Mutating a nanobody against a DUF35 domain protein

Target, a DUF35 domain-containing protein from the TACK group: MEEYSDEEFIVSECIKCKIINWPALKFCKNCLNPNTLRKGNSIGRIIEFSKNEQGYFGIVEFEGQIRIICNLNQINNPKINQEVILKKIKKNNLNHSFQISS

Starting nanobody: EVQLVESGGGLVQAGGSLRLSCVASGITNTDSVMAWYRQPPGNERDWVATIRLGSTNYADSVKGRFTVSRDNAKNTLYLQMNSLEPEDTATYYCWDDENKIWGQGTLVTVSS

This is the structural model for those sequences.
């Protein structure tokens, strides 16, 4: 039985370059200065989506920069550019699962 | 599986030099940011130097004395430490930012 734990949505931001990353990085890839760690904005936008046997999944963009493949099963009739909210991140040793609602 | 193993630490007199190595296994992305940190006895880990490809950055306390470099063919990160001072005494750790792993550390002791 695999166990998942909850994970906070923590992003890294380079104050100089304004580059934002998830997963968080200690250093900016551009200037190599240490990054600031903070909570990410949970409001996202659907960039694209598809359906498989387990339901809807897609790419959600957060903070204009961060694109993450997310589970969209809780979204009725997903649409491109739809605003969505990140509810939970579940993690095990292999995977992250982003749970999205409208 | 990614592992980092530091080596090259030891006892050295003030003014001397040491070269530390950090051998990385299982790293397939050579564009990752890697860094050296150090933890003086009884203190927190402090950043020392960072490298990505050919670009580097250093803490003010080590600029001009320490040089970080990377040999991608050997999957090895180096820290050349010159003009060592007793204040440089610490356990030195390497860090891989993409995989979020530390090495086990290597102890450097600088005697006066």
């Amino acid at each position: 039985m695999e166990e998942y734990s909850d994970e906070e949505f923590i992003v890294s931001e380079c104050i100089k370059c304004k580059i934002i990353n998830w997963p968080a990085l200690k250093f900016c890839k551009n200037c190599l200065n240490p990054n600031t760690l903070r909570k990410g904005n949970s409001i996202g936008r659907i960039i694209e989506f598809s359906k498989n046997e387990q339901g809807y999944f897609g790419i959600v963009e957060f903070e204009g920069q961060i694109r993450i493949i997310c589970n969209l099963n809780q979204i009725n009739n997903p649409k491109i550019n739809q605003e969505v909210i990140l509810k939970k991140i579940k993690k095990n040793n292999l995977n992250h699962s982003f749970q999205i609602s409208s | 599986e990614v592992q980092l193993v530091e080596s090259g630490g030891g006892l050295v007199q003030a003014g001397g030099s040491l070269r530390l190595s950090c051998v990385a296994s299982g790293i397939t992305n050579t564009d990752s940011v890697m860094a050296w940190y150090r933890q003086p006895p009884g203190n927190e880990r402090d950043w020392v130097a960072t490298i990505r490809l050919g670009s580097t950055n250093y803490a003010d306390s080590v600029k001009g004395r320490f040089t970080v470099s990377r040999d991608n063919a050997k999957n090895t990160l180096y820290l050349q430490m010159n003009s060592l001072e007793p204040e440089d005494t610490a356990t030195y750790y390497c860090w891989d930012d993409e995989n979020k792993i530390w090495g086990q550390g290597t102890l450097v002791t600088v005697s006066s």

The site comprises target loop residues Ala24 to Phe27 and Lys29 to Asn33. Numbering is sequential along each chain, not by an antibody scheme. All structures, and all gains or losses in binding, are computed rather than measured. Every mutation is in the nanobody, and each mutant is compared with its parent, the best design so far.

1. Q: In CDR2, Arg52 lies against target Lys29 and Leu32 and hydrogen-bonds to the Lys29 backbone, while Ser55 grazes Leu32. What do R52W and S55Y do? A: The mutant is less likely to bind, by the model, and has no reliable pose. The bulky rings may crowd the loop.

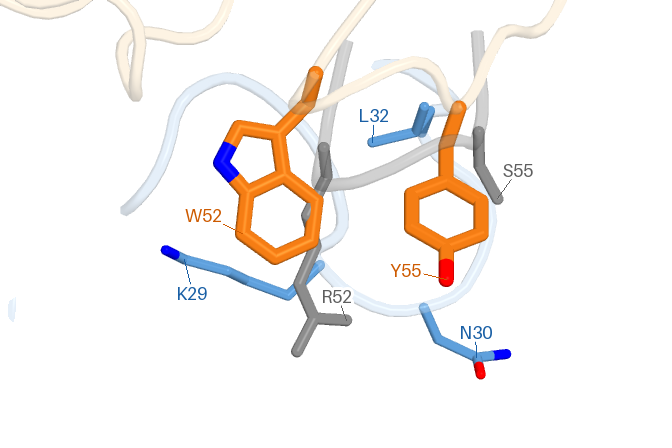
R52W and S55Y beside target Lys29, Asn30 and Leu32, with old side chains gray, new ones orange and target residues blue. In every panel, a dashed line is a polar contact in that particular model; the text goes by what most predictions agree on, which may be fewer bonds.

2. Q: Val33 in CDR1 touches target Phe27, Lys29 and Leu32. Asp97 in CDR3 rests on target Leu25 and Lys26 and hydrogen-bonds to the Lys26 and Phe27 backbone. How do V33T and D97N fare? A: They come out behind in the prediction, with no trustworthy placement. Both keep their shape, so added polarity at 33 or lost charge at 97 may be responsible.

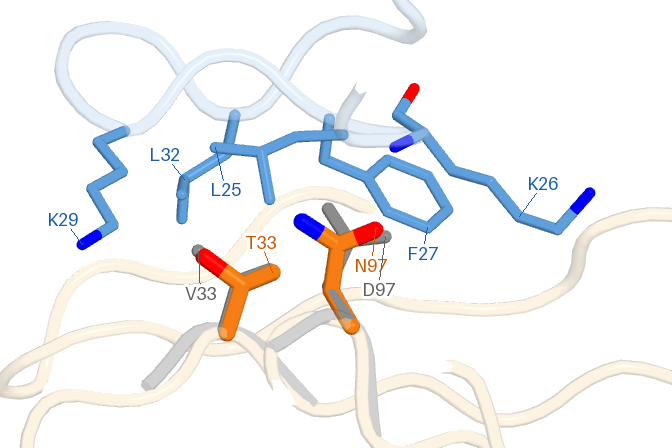
V33T and D97N, overlaid on the parent's pose, near target Lys26, Phe27 and Leu32.

3. Q: Ile51 in CDR2 only brushes target Leu32, while Arg52 contacts Lys29 and Leu32. What follows from I51Y with R52T? A: The pair underperforms in silico, leaving the pose uncertain. Threonine may be too short to cover Lys29, or tyrosine may distort CDR2.

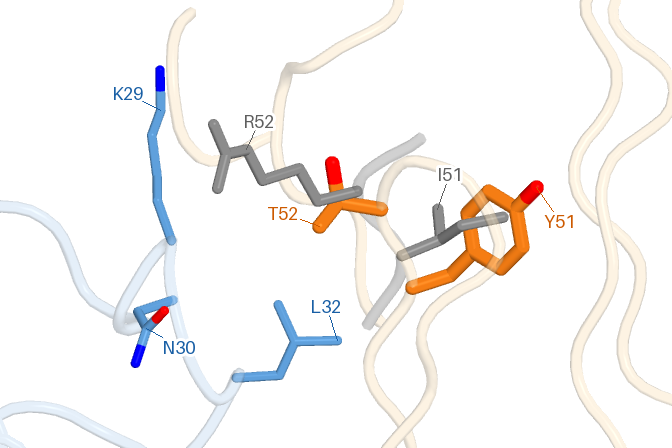
I51Y and R52T near target Lys29 and Leu32.

4. Q: Trp95 in CDR3 leans on target Lys26 and Phe27, whose backbone Asp97 holds. What about W95Y with D97T? A: This is computed to be unfavorable, and no dependable pose emerges. A smaller ring offers less surface, and threonine probably cannot reproduce the carboxylate's hydrogen bonds.

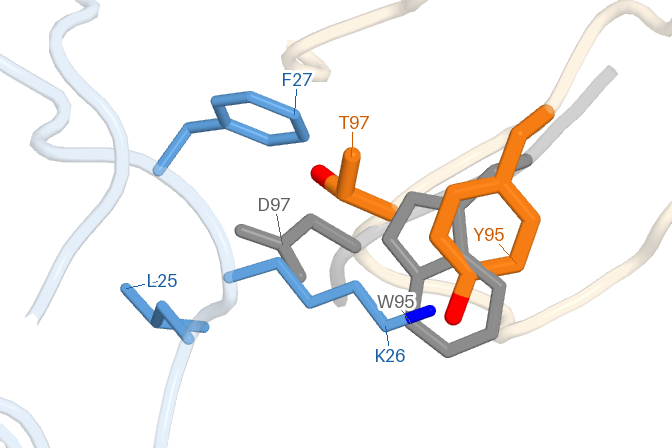
W95Y and D97T near target Leu25, Lys26 and Phe27.

5. Q: Thr56 in CDR2 skims target Leu32, and Asp97 bonds to the target backbone. How does T56I pair with D97T? A: The modelled interaction gets weaker, with the placement unresolved. D97T has now lost with different partners, which casts suspicion on it without isolating it.

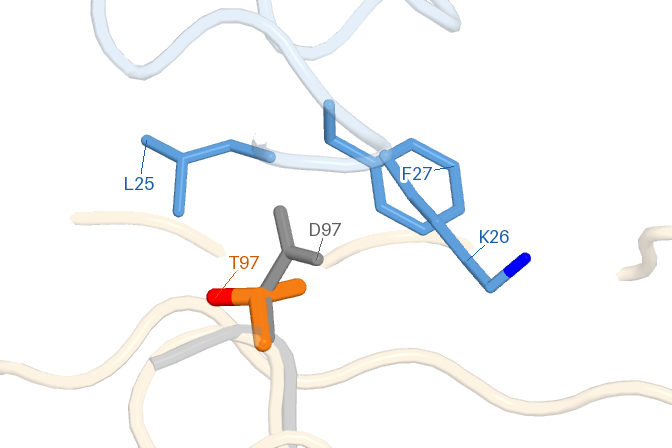
D97T, overlaid on the parent's pose, near target Leu25, Lys26 and Phe27.

6. Q: Val33 and Arg52 both touch target Lys29 and Leu32, and Asp97 meets Leu25 through Phe27. What do V33I, R52F and D97N do together? A: The mutant falls behind in the prediction and lacks a credible pose. Losing aspartate is again a plausible cause, though the other mutations may contribute.

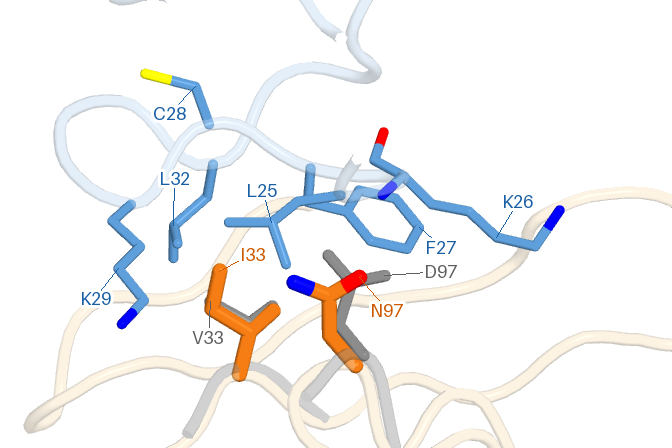
V33I and D97N, overlaid on the parent's pose, near target Lys26, Phe27 and Leu32.

7. Q: Arg52 bonds to the backbone of target Lys29, and Lys100 in CDR3 to that of Ala24. How do R52Y and K100Q fare? A: The mutant outperforms in silico and becomes the parent. Both bonds go: Tyr52 lies against target Lys29 and Leu32, and Gln100 only grazes Ala24 through Lys26. Nanobody Asp31 gains a salt bridge to Lys29. Shedding positive charge near the target's lysines may help.

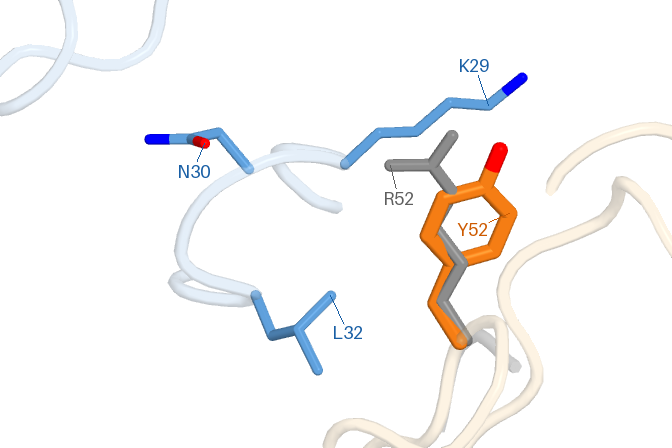
R52Y near target Lys29, Asn30 and Leu32.

8. Q: Ile51 hardly meets target Leu32, while Asp97 holds the Lys26 and Phe27 backbone. What comes of I51L with D97E? A: The mutant is much less likely to bind, by the model, and no reliable pose is found. Glutamate keeps the charge but is longer, suggesting that reach also matters at 97, though I51L may share the blame.

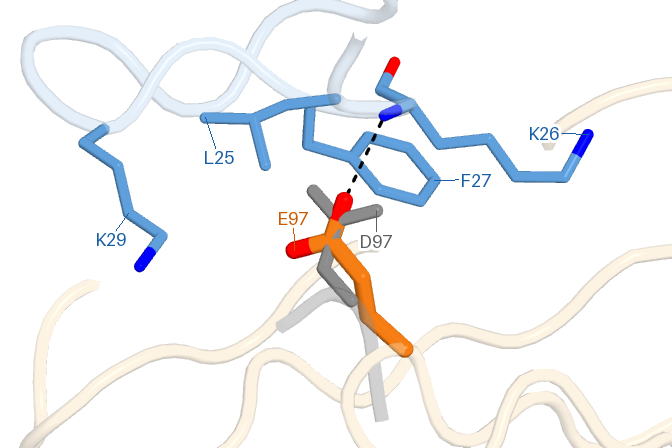
D97E near target Leu25, Lys26 and Phe27.

9. Q: In CDR2, Thr50 touches target Phe27 and Leu32, and Ser55 brushes Leu32. What do T50K and S55R do? A: The modelled interaction gets stronger, and both are carried forward. Lys50 keeps those contacts and hydrogen-bonds to the Leu32 backbone, while Arg55 bonds to the backbone of target Lys29 and Asn30. Nanobody Glu98 now touches Lys29. These gains apparently outweigh the lost contacts of nanobody Val33 with Lys29, Trp95 with Phe27, and Asn57 with target Asn33.

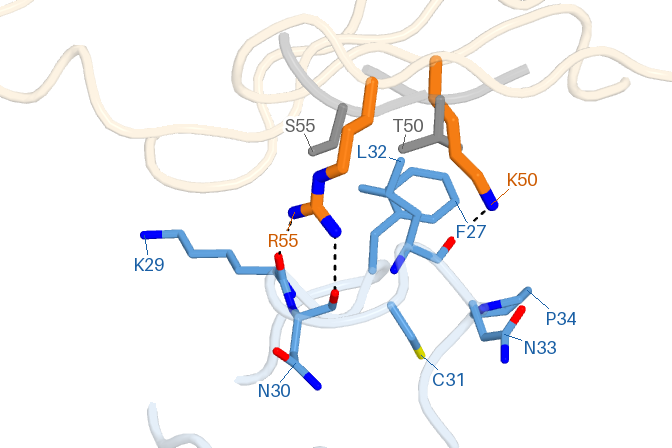
T50K and S55R near target Phe27, Lys29, Asn30 and Leu32.

10. Q: Arg55 bonds to the target backbone at Lys29 and Asn30, and Asp97 at Lys26 and Phe27. What happens with R55V and D97W? A: The mutant comes out far behind in the prediction, with no settled placement. Neither replacement is likely to reproduce those hydrogen bonds.

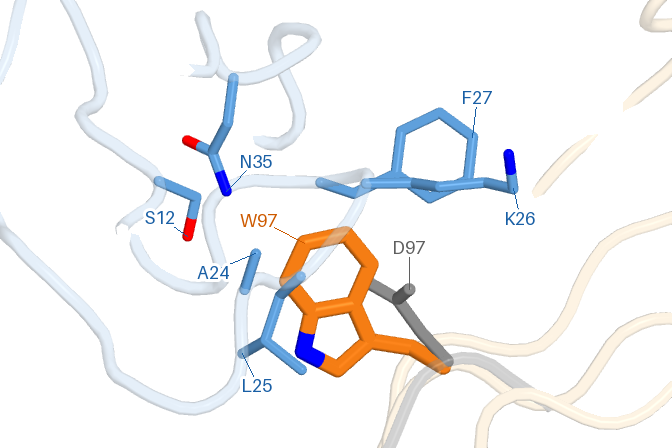
D97W, overlaid on the parent's pose, near target Leu25, Lys26 and Phe27.

11. Q: Asp31 in CDR1 forms a salt bridge and a backbone hydrogen bond with target Lys29, which Tyr52 and Arg55 also contact. What about D31E, Y52W and R55E? A: They are computed to be strongly unfavorable, and the pose is uncertain. Glutamate cannot donate arginine's hydrogen bonds, and the larger residues at 31 and 52 may fit poorly around Lys29.

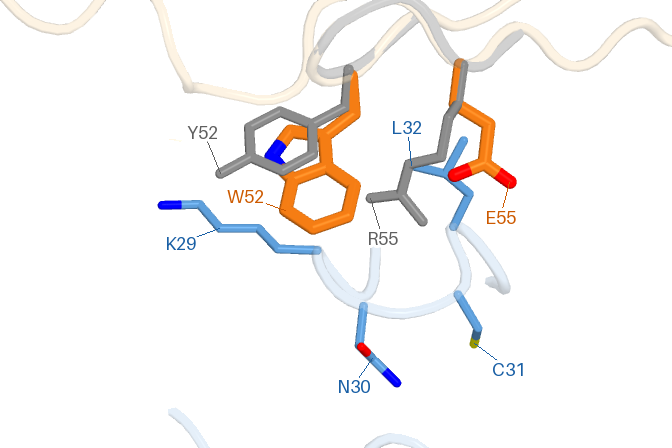
Y52W and R55E, overlaid on the parent's pose, near target Lys29, Asn30 and Leu32.

12. Q: Lys50 bonds to the backbone of target Leu32, Asn99 in CDR3 has no lasting contact, and Gln100 skims Ala24 through Lys26. How do K50T, N99R and Q100E fare? A: They underperform heavily in silico. Thr50 touches Phe27 and Leu32 without the bond, Arg99 finds no steady partner, and Glu100 grazes Ala24. Nanobody Trp47 gains target Pro34, Asn57 regains Asn33, and Trp95 regains Phe27. However, Asp31's backbone bond and Glu98's contact with Lys29 disappear, and these, with the bond at 50, probably matter more.

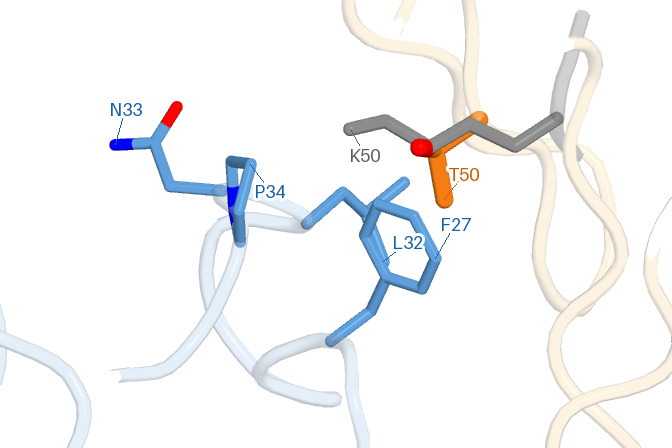
K50T near target Phe27, Leu32 and Asn33.

13. Q: Val33 touches target Phe27 and Leu32, and Tyr52 touches Lys29 and Leu32. What do V33I and Y52L do? A: The modelled interaction gets much weaker. Both replacements keep the same partners, but the pose shifts, and target Lys29 loses its salt bridge to Asp31 and its contact with Glu98. The altered shapes may displace the nanobody enough to break these.

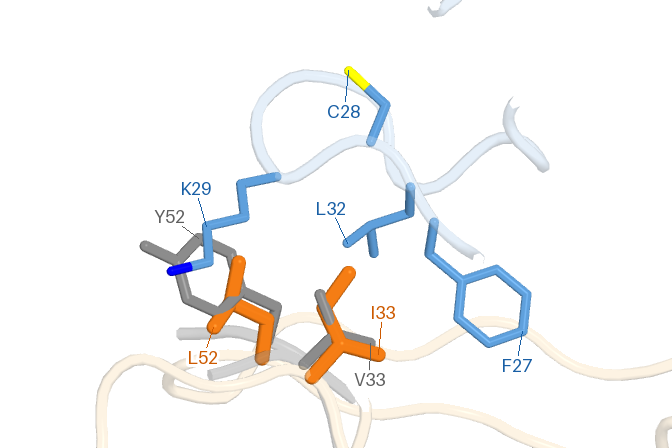
V33I and Y52L near target Phe27, Lys29 and Leu32.

14. Q: Met34 in CDR1 and Gly54 in CDR2 make no steady target contact, while Lys50 touches target Phe27 and Leu32 and bonds to the Leu32 backbone. What follows from M34L, K50N and G54T? A: The mutant comes out ahead in the prediction and becomes the parent. Asn50 preserves lysine's contacts, Leu34 and Thr54 have no steady partners, and nanobody Val33 regains target Lys29. A compact, neutral donor may suit position 50, but the contacts do not reveal which mutation helps.

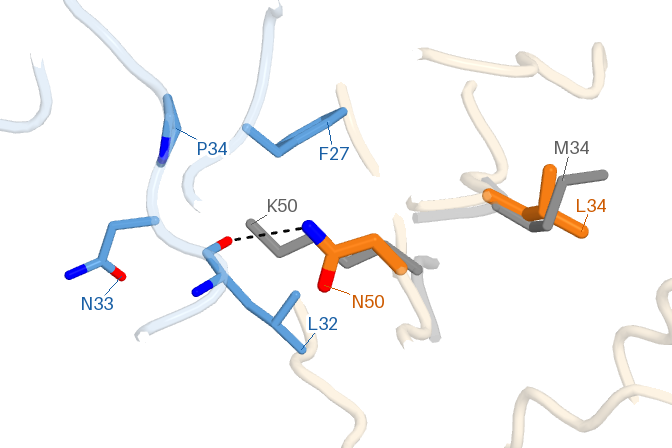
K50N and M34L near target Phe27, Leu32 and Asn33.

15. Q: Asn50 bonds to the backbone of target Leu32, and Arg55 to that of Lys29 and Asn30. How do N50F and R55W fare? A: The mutant is far less likely to bind, by the model, and has no dependable pose. The rings probably sacrifice those bonds and crowd the loop.

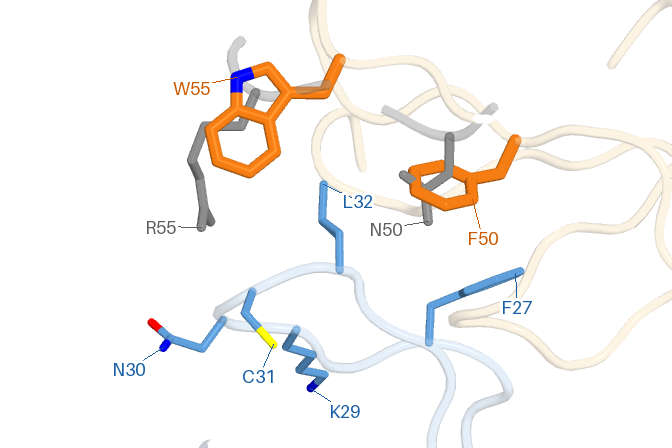
N50F and R55W near target Phe27, Lys29, Asn30 and Leu32.

16. Q: Asn50 touches target Phe27 and bonds to Leu32, and Tyr52 now rests on Lys29 alone. What about N50T with Y52A? A: This is computed to be highly unfavorable. Thr50 keeps the packing without the bond, and Ala52 touches only Leu32. Nanobody Asn57 regains target Asn33 and Trp95 regains Phe27, but Asp31 loses its bonds to Lys29 and Val33 loses its contact there. The tyrosine ring may help hold that lysine in place.

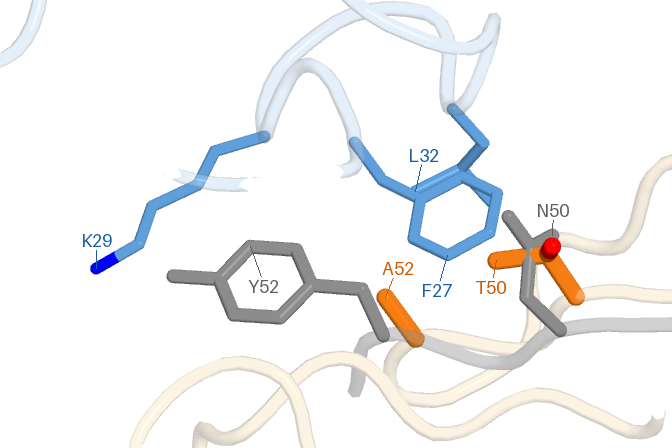
N50T and Y52A near target Phe27, Lys29 and Leu32.

The best design is mutant 14, which carries M34L, T50N, R52Y, G54T, S55R and K100Q. It is predicted to bind far better than the start, with moderate confidence in its interface.

Final nanobody: EVQLVESGGGLVQAGGSLRLSCVASGITNTDSVLAWYRQPPGNERDWVANIYLTRTNYADSVKGRFTVSRDNAKNTLYLQMNSLEPEDTATYYCWDDENQIWGQGTLVTVSS

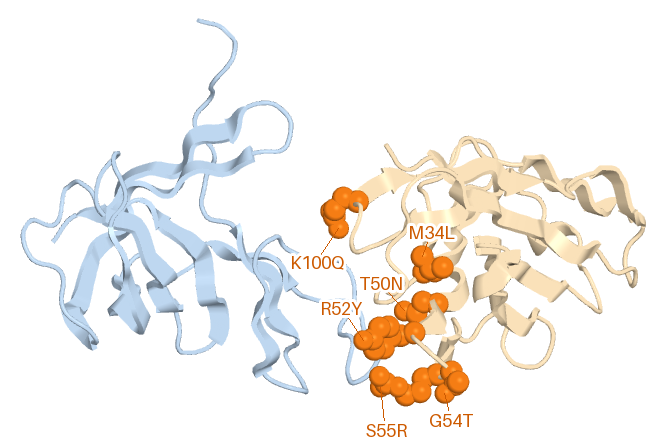
The final complex, with the target pale blue, the nanobody pale orange and side chains that differ from the start as orange spheres.

The predictions favor cradling target Phe27 with nanobody Val33, Ala35, Tyr37 and Trp47, while Trp95 rests on target Lys26. They favor surrounding target Lys29 with Tyr52 and the salt-bridging acids Asp31 and Glu98. They also favor side chains that hydrogen-bond to the target backbone: Asp97 to Lys26 and Phe27, asparagine or lysine at 50 to Leu32, and arginine at 55 to Lys29 and Asn30.

Since mutations always come in groups, the cautions are inferences. The predictions argue against replacing Asp97, even with asparagine or glutamate, against bulky rings at 50 or 55, and against exchanging Tyr52 for tryptophan or a small or aliphatic residue. Even mild changes to Val33 appear only in mutants that fall behind.